Side-chain swaps in a minibinder against a CENP-V/GFA domain-containing protein

The binder covered a surface made largely of loops, with a few strand residues and a short helical stretch, on a CENP-V/GFA domain-containing protein from Sordariomycetes. This surface mixed aromatic and aliphatic side chains with polar and charged ones. All structures were computed rather than measured, so every effect on binding should be read as a prediction.

Target sequence: MSSSEDSKPSETYQCGCHCGYIKFSMTISPPLTGQPAAADGSTGNYKVTECNCSACARFGYLLVYPPATAVTWSPGHRERCAEYEFNTKSKDQLFCPKCGASLGIDFRAGREPHTYGISARTIYGINLDDLTLKKLDGIKKISPAGDLSGNWWDEEKQEMK

Starting 67-residue minibinder: QHYAFRDRSPAESAERAREVRELAAELKGSPDFNPNQDMQAILHILDEGKNLEELREYERRIREAFQ

Here is the predicted structure of the unmutated complex.
Amino acid sequence: MSSSEDSKPSETYQCGCHCGYIKFSMTISPPLTGQPAAADGSTGNYKVTECNCSACARFGYLLVYPPATAVTWSPGHRERCAEYEFNTKSKDQLFCPKCGASLGIDFRAGREPHTYGISARTIYGINLDDLTLKKLDGIKKISPAGDLSGNWWDEEKQEMK
Amino acid sequence: QHYAFRDRSPAESAERAREVRELAAELKGSPDFNPNQDMQAILHILDEGKNLEELREYERRIREAFQ
Repeated sequence: MSSSEDSKPSETYQCGCHCGYIKFSMTISPPLTGQPAAADGSTGNYKVTECNCSACARFGYLLVYPPATAVTWSPGHRERCAEYEFNTKSKDQLFCPKCGASLGIDFRAGREPHTYGISARTIYGINLDDLTLKKLDGIKKISPAGDLSGNWWDEEKQEMK
Repeated sequence: QHYAFRDRSPAESAERAREVRELAAELKGSPDFNPNQDMQAILHILDEGKNLEELREYERRIREAFQ
């Protein structure tokens, strides 16, 4: 018997990189597809975030934001992720070092409770055309905004700035 | 230095606070508003180039605006 306060629909997705070196599951509420919507938009699918910021644009993220407690890595697989950091280096951009597939973001201490931003592109078998996307224009909405791409590698020192 | 951040003047800080409030109000006024999903999305936009203290202050302000 489920709690009435916790009876909202959810779905657990099987996720990973292309080659299978990194696998995990995540439980998302509401599900990403197939949910009836009220005419006023108050119900329906989880709204997947499509942001135009410099990192999201380069990695092709279609983000959902599960708490870490809703993400279950196959044993040892979180540690298999390669991690990219730039700028403040406060969060990790995760990708597979074997096949290159972009996975998402570990926000670390930048979110309480600990939260990931996982790309829906990692969901095995999903039809991306069925997603409900909510576009956010981060470049235009944030001052001083700008594309921060291309300026984080120090060519003279051969290291990240 | 690492990147082109600088301390904000009082006018720049006030403008930034206004922009955060306006973005939060736009999201709250949307028929598809969801405070949990939209909180994470707006924080993600805001945290590019911000330290943790600034992000927690913005989270507090947005949470108040979402009330």

Each candidate was made from the current lead, initially the starting design, and compared with it. Swaps were carried forward only when a candidate became the lead.

1. E19Q, in helix 1, left predicted binding about the same. Binder Glu19 had grazed target Lys141 and Ile142, whereas the uncharged Gln19 rested against target Ser143, with no evident benefit.

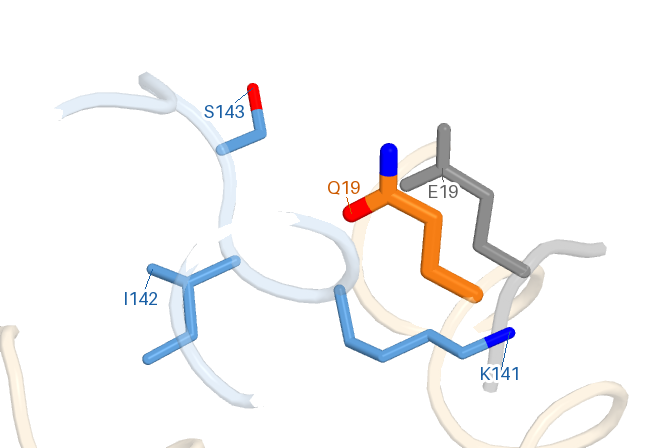
E19Q, with the old side chain in gray, the new one in orange, and target Lys141, Ile142 and Ser143 in blue. Here and below, any dashes link polar atoms that lie close in one sampled model; the text goes by what most predictions agree on, which may be fewer bonds.

2. The loop swap Y3V was level with the current lead by the score. Binder Tyr3 had only brushed target Asn87, so little was given up when the smaller valine made no lasting contact.

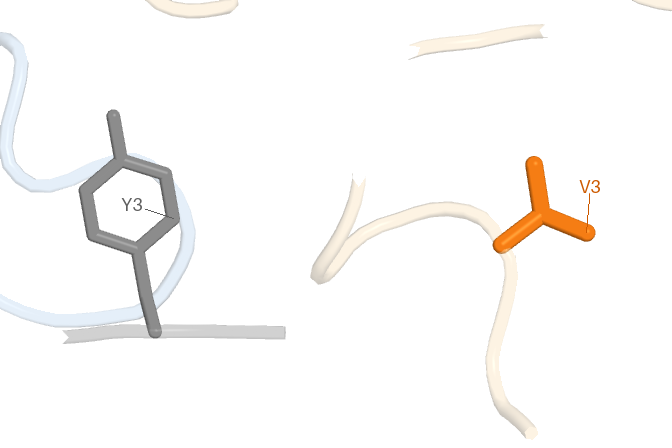
Y3V, with the old binder laid onto the new pose and no target residue near enough to draw.

3. E26W, in helix 1, brought neither a predicted gain nor a loss. Unlike the glutamate, binder Trp26 lay against target Leu136 and Gly138, and binder Gln40 also reached target Phe107. Added contact alone was evidently not enough.

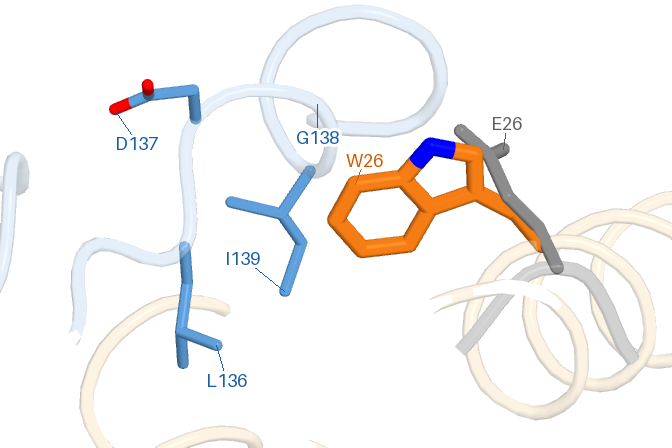
E26W beside target Leu136, Asp137, Gly138 and Ile139, with the old binder laid onto the new pose.

4. Combining F5L with D47E made little difference to predicted binding. Binder position 5 lost its contact with target Asn87. In helix 2, binder Asp47 had formed salt bridges with target Lys91 and Arg111, and the longer Glu47 kept only the former. Binder Arg16 gained a hydrogen bond to the backbone of target Ile142.

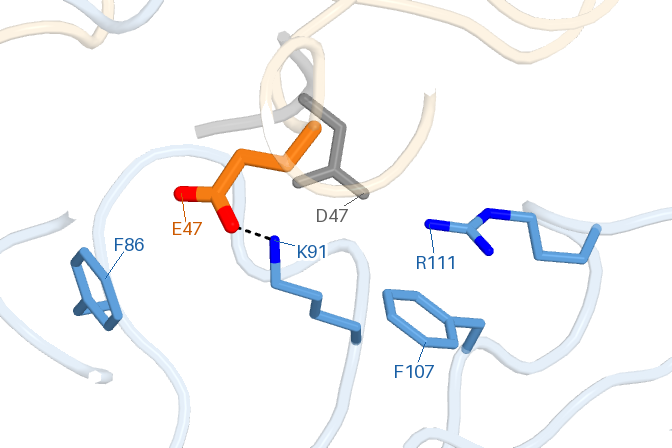
D47E with target Phe86, Lys91, Phe107 and Arg111.

5. Q40L, in helix 2, was predicted to strengthen binding greatly, and this candidate became the current lead. Binder Gln40 had touched target Tyr65 and hydrogen-bonded to target Arg111. Leu40 gave up that bond but nestled among target Tyr65, Phe107, Arg111 and Thr115. This partly aromatic patch probably rewarded nonpolar packing more than a polar bond.

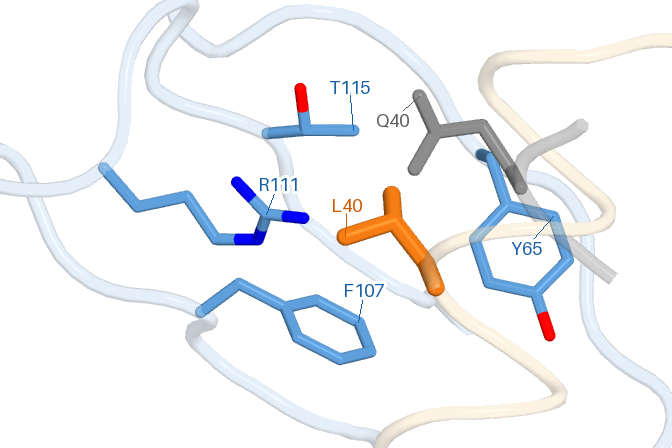
Q40L with target Tyr65, Phe107, Arg111 and Thr115.

6. The candidate carrying E48Q and L52D was inferior by the score. Binder Gln48 kept the hydrogen bond to target Ser54 but exchanged contacts with target Leu148 for others with Cys53, Ala55 and Phe86. In helix 3, binder Asp52 scarcely reached target Thr88, against which the leucine had packed. Either change could have been responsible.

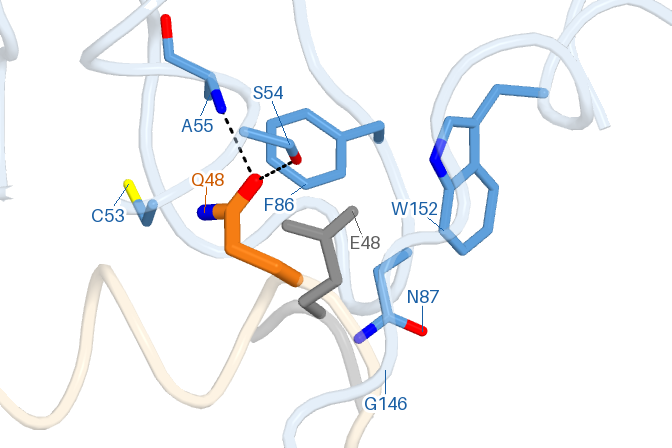
E48Q with target residues including Cys53, Ser54, Ala55 and Phe86.

7. A large predicted loss followed the loop swap F33L. Binder Phe33 had only skimmed target Lys134, and Leu33 made no persistent contact, so direct contacts hardly explained the effect. Packing also disappeared between binder Leu27 and target Leu136, and between binder Asp32 and target Lys134, suggesting that the ring may have held this region in shape.

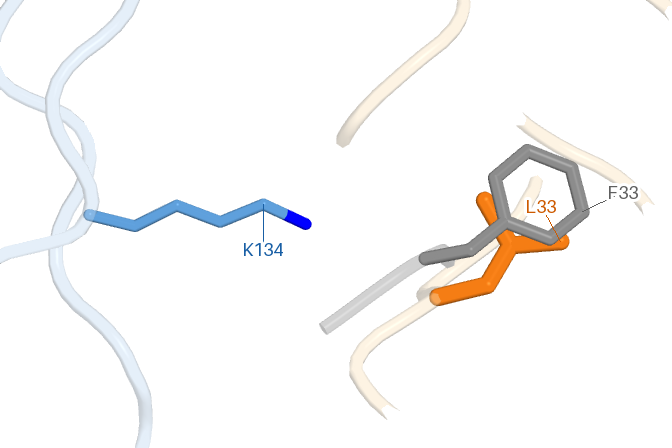
F33L beside target Lys134.

8. S9T was neutral by the score. Neither side chain engaged the target steadily from this binder loop, and a hydrogen bond between binder Asp47 and target Asn87 vanished without apparent cost.

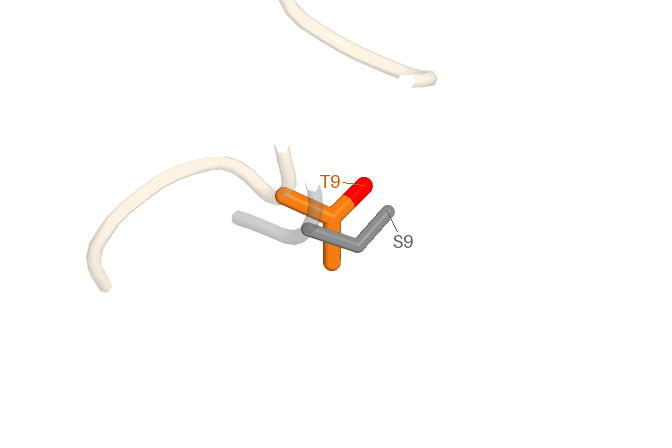
S9T, with no target residue near enough to draw.

9. Together, L40R and L52M were predicted to destabilize the complex. Binder Arg40 still met target Tyr65 and Phe107 and hydrogen-bonded to Thr115, but no longer packed against target Arg111, which also lost its salt bridge with binder Glu59. Binder Met52 preserved the contact with target Thr88. A positive charge beside the target arginine was a plausible cause, although the swaps were not separated.

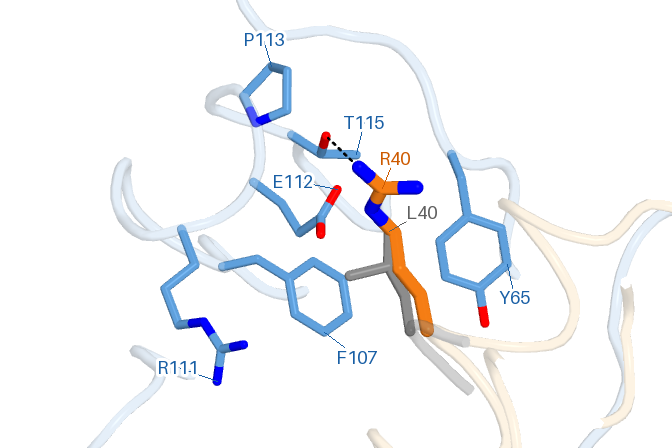
L40R with target residues including Tyr65, Phe107, Arg111 and Thr115.

10. Predicted binding held steady with R16F in helix 1. Binder Arg16 had leaned on target Ile142, while Phe16 found no regular partner, so that contact appeared dispensable.

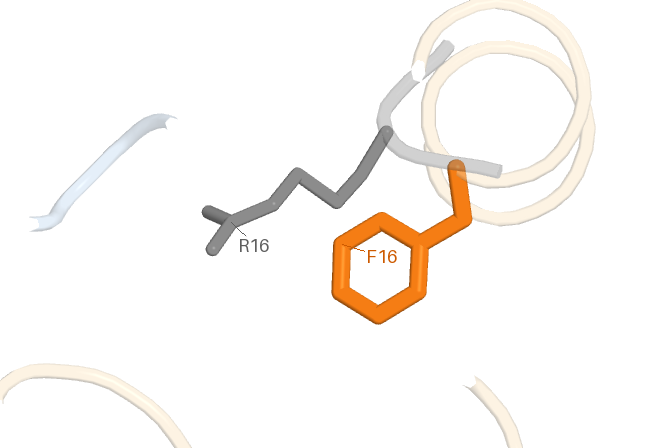
R16F, with the old binder laid onto the new pose and no target residue within drawing range.

11. L40W with K50V produced a predicted gain, and both swaps entered the current lead. Binder Trp40 met the same target residues as the leucine (Tyr65, Phe107, Arg111 and Thr115), presumably over a broader area. Binder Val50 retained a backbone hydrogen bond to target Asn87, while binder Gln37 moved its hydrogen bonding from target Tyr46 to Thr49 and the Lys47 backbone. The larger ring may have helped, but neither swap could be credited alone.

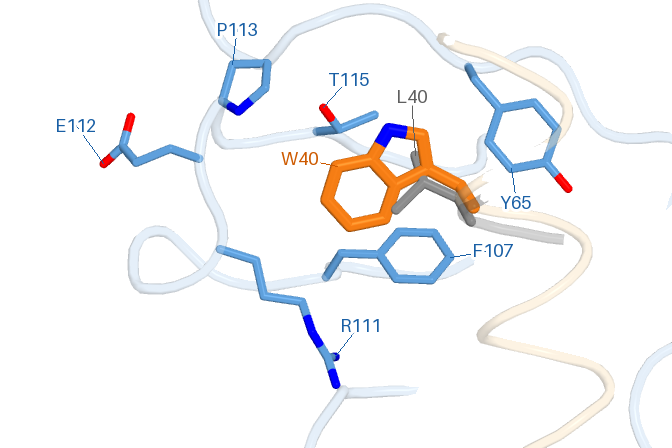
L40W with target residues including Tyr65, Phe107, Arg111 and Thr115.

12. The pair N34E and E48K roughly matched the current lead by the score. Binder Asn34 had grazed target Lys134, whereas Glu34 formed a salt bridge with target Lys47. Binder Lys48 turned toward target Ile142 and Pro144, abandoning the glutamate's hydrogen bonds to target Ser54 and Leu148 but removing a like charge near target Asp147. These effects may have cancelled.

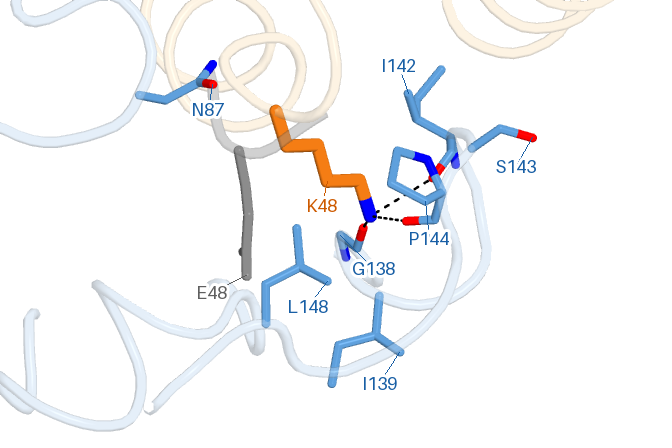
E48K with target residues including Ile142, Pro144 and Leu148.

13. W40Q, which restored the starting residue, was predicted to weaken binding sharply. Binder Gln40 kept contact with target Tyr65 and again hydrogen-bonded to Arg111, but the packing against target Phe107, Arg111 and Thr115 was gone. Binder His44 also lost its contacts with target Tyr61 and Gln93. This single swap supported a preference for nonpolar bulk at binder position 40.

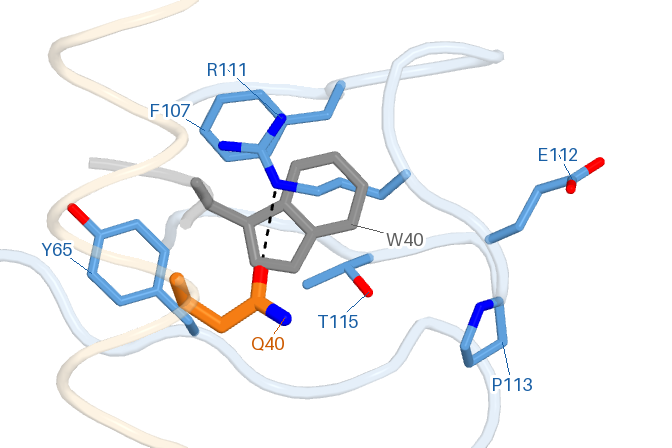
W40Q with target residues including Tyr65, Phe107, Arg111 and Thr115.

14. Q37M, in helix 2, gave a predicted loss. Binder Met37 lay against target Tyr46, Lys47 and Tyr65 but lacked the glutamine's hydrogen bonds to target Thr49 and the Lys47 backbone. Here packing apparently could not replace polar bonding.

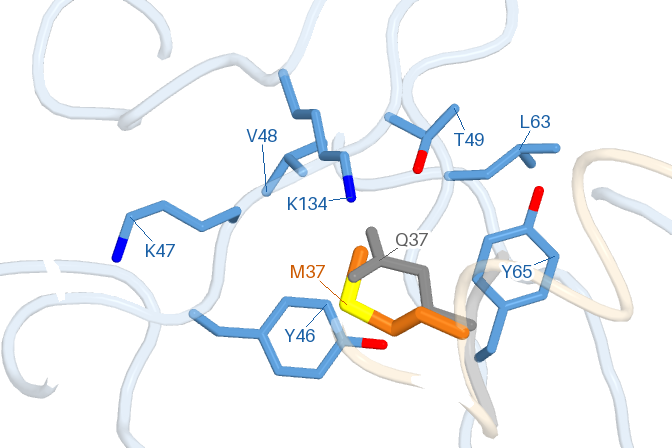
Q37M with target residues including Tyr46, Lys47, Thr49 and Tyr65.

15. With the loop swap N51T, predicted binding was essentially unchanged. Both small polar side chains sat at the fringe of target Thr88, and a new hydrogen bond between binder Glu48 and target Trp152 brought no clear advantage.

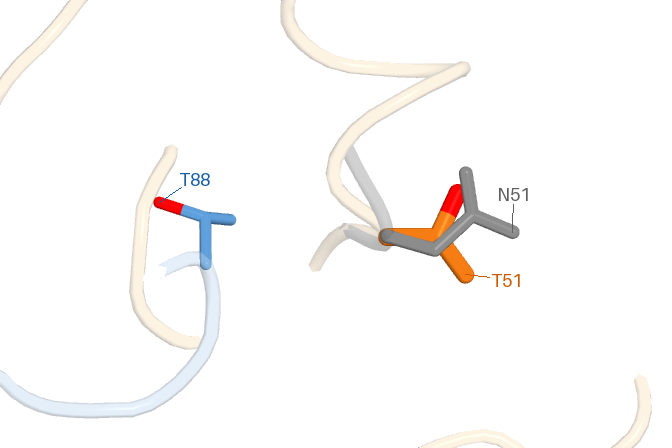
N51T beside target Thr88.

16. The candidate with L23M and L43Y was far inferior by the score. In helix 1, binder Met23 kept the leucine's contact with target Lys141 but lost target Ile142, as did binder Arg16 and Leu46. In helix 2, binder Tyr43 traded glancing contacts with target Lys91 and Arg111 for an equally faint one with Phe107. Looser packing around target Ile142 may have mattered, but the cause could not be assigned to either swap.

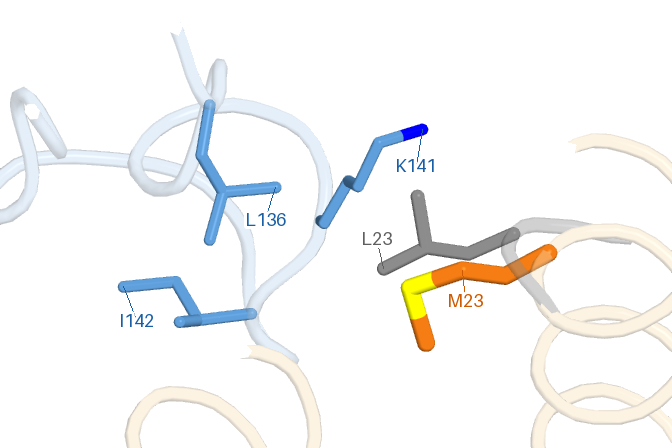
L23M with target Leu136, Lys141 and Ile142.

17. Q37D was predicted to stabilize the complex and was carried into the current lead. Binder Asp37 stayed against target Tyr46 and Tyr65, and a hydrogen bond to Tyr46 replaced those to target Lys47 and Thr49. Binder Asn36 gained a hydrogen bond to the backbone of target Tyr65, and binder Ile45 reached target Cys53. Together with Q37M, this suggested that a short hydrogen-bonding side chain suited the site, perhaps helped by nearby target lysines.

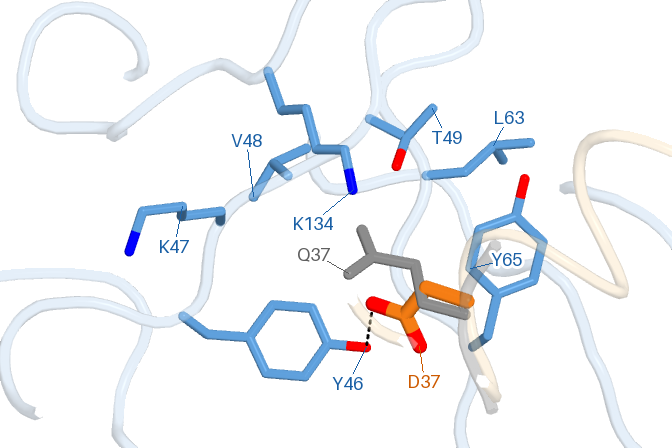
Q37D with target residues including Tyr46, Lys47, Tyr65 and Lys134.

The best design overall was candidate 17, which differed from the start by Q37D, Q40W and K50V. It was far superior to the start by the score, and its interface was predicted with confidence.

Final sequence: QHYAFRDRSPAESAERAREVRELAAELKGSPDFNPNDDMWAILHILDEGVNLEELREYERRIREAFQ

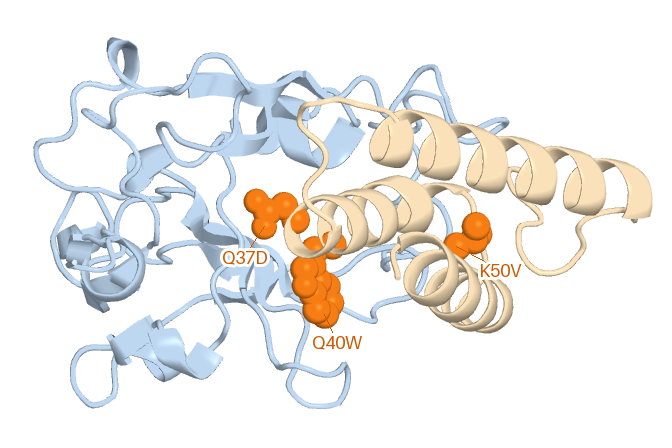
The final complex, with the target in pale blue, the binder in pale orange and the side chains that differ from the start as orange spheres.

The predictions favored an interface centered on binder helix 2. The clearest preference was for a bulky, largely nonpolar side chain, leucine or tryptophan, at position 40, facing target Tyr65, Phe107, Arg111 and Thr115. Binder position 37 favored a hydrogen-bonding group near target Tyr46, with aspartate the best of those tried.

Other roles were suggested by the final model but not tested singly. Binder His44 lay against target Tyr61, Ile105 and Phe107, while binder Ile45 and Leu46 covered target Leu136 and Ile142, respectively. Binder Asp38, Asp47 and Glu59 paired with target Lys134, Lys91 and Arg111, and binder Glu48 hydrogen-bonded to target Ser54 and Trp152.

On the binder, the predictions favored keeping Phe33 despite its slight target contact, and avoiding glutamine at 40 and methionine at 37. They also disfavored the pairs L40R with L52M, E48Q with L52D, and L23M with L43Y. The single swaps tried at binder positions 3, 9, 16, 19, 26 and 51 made little predicted difference.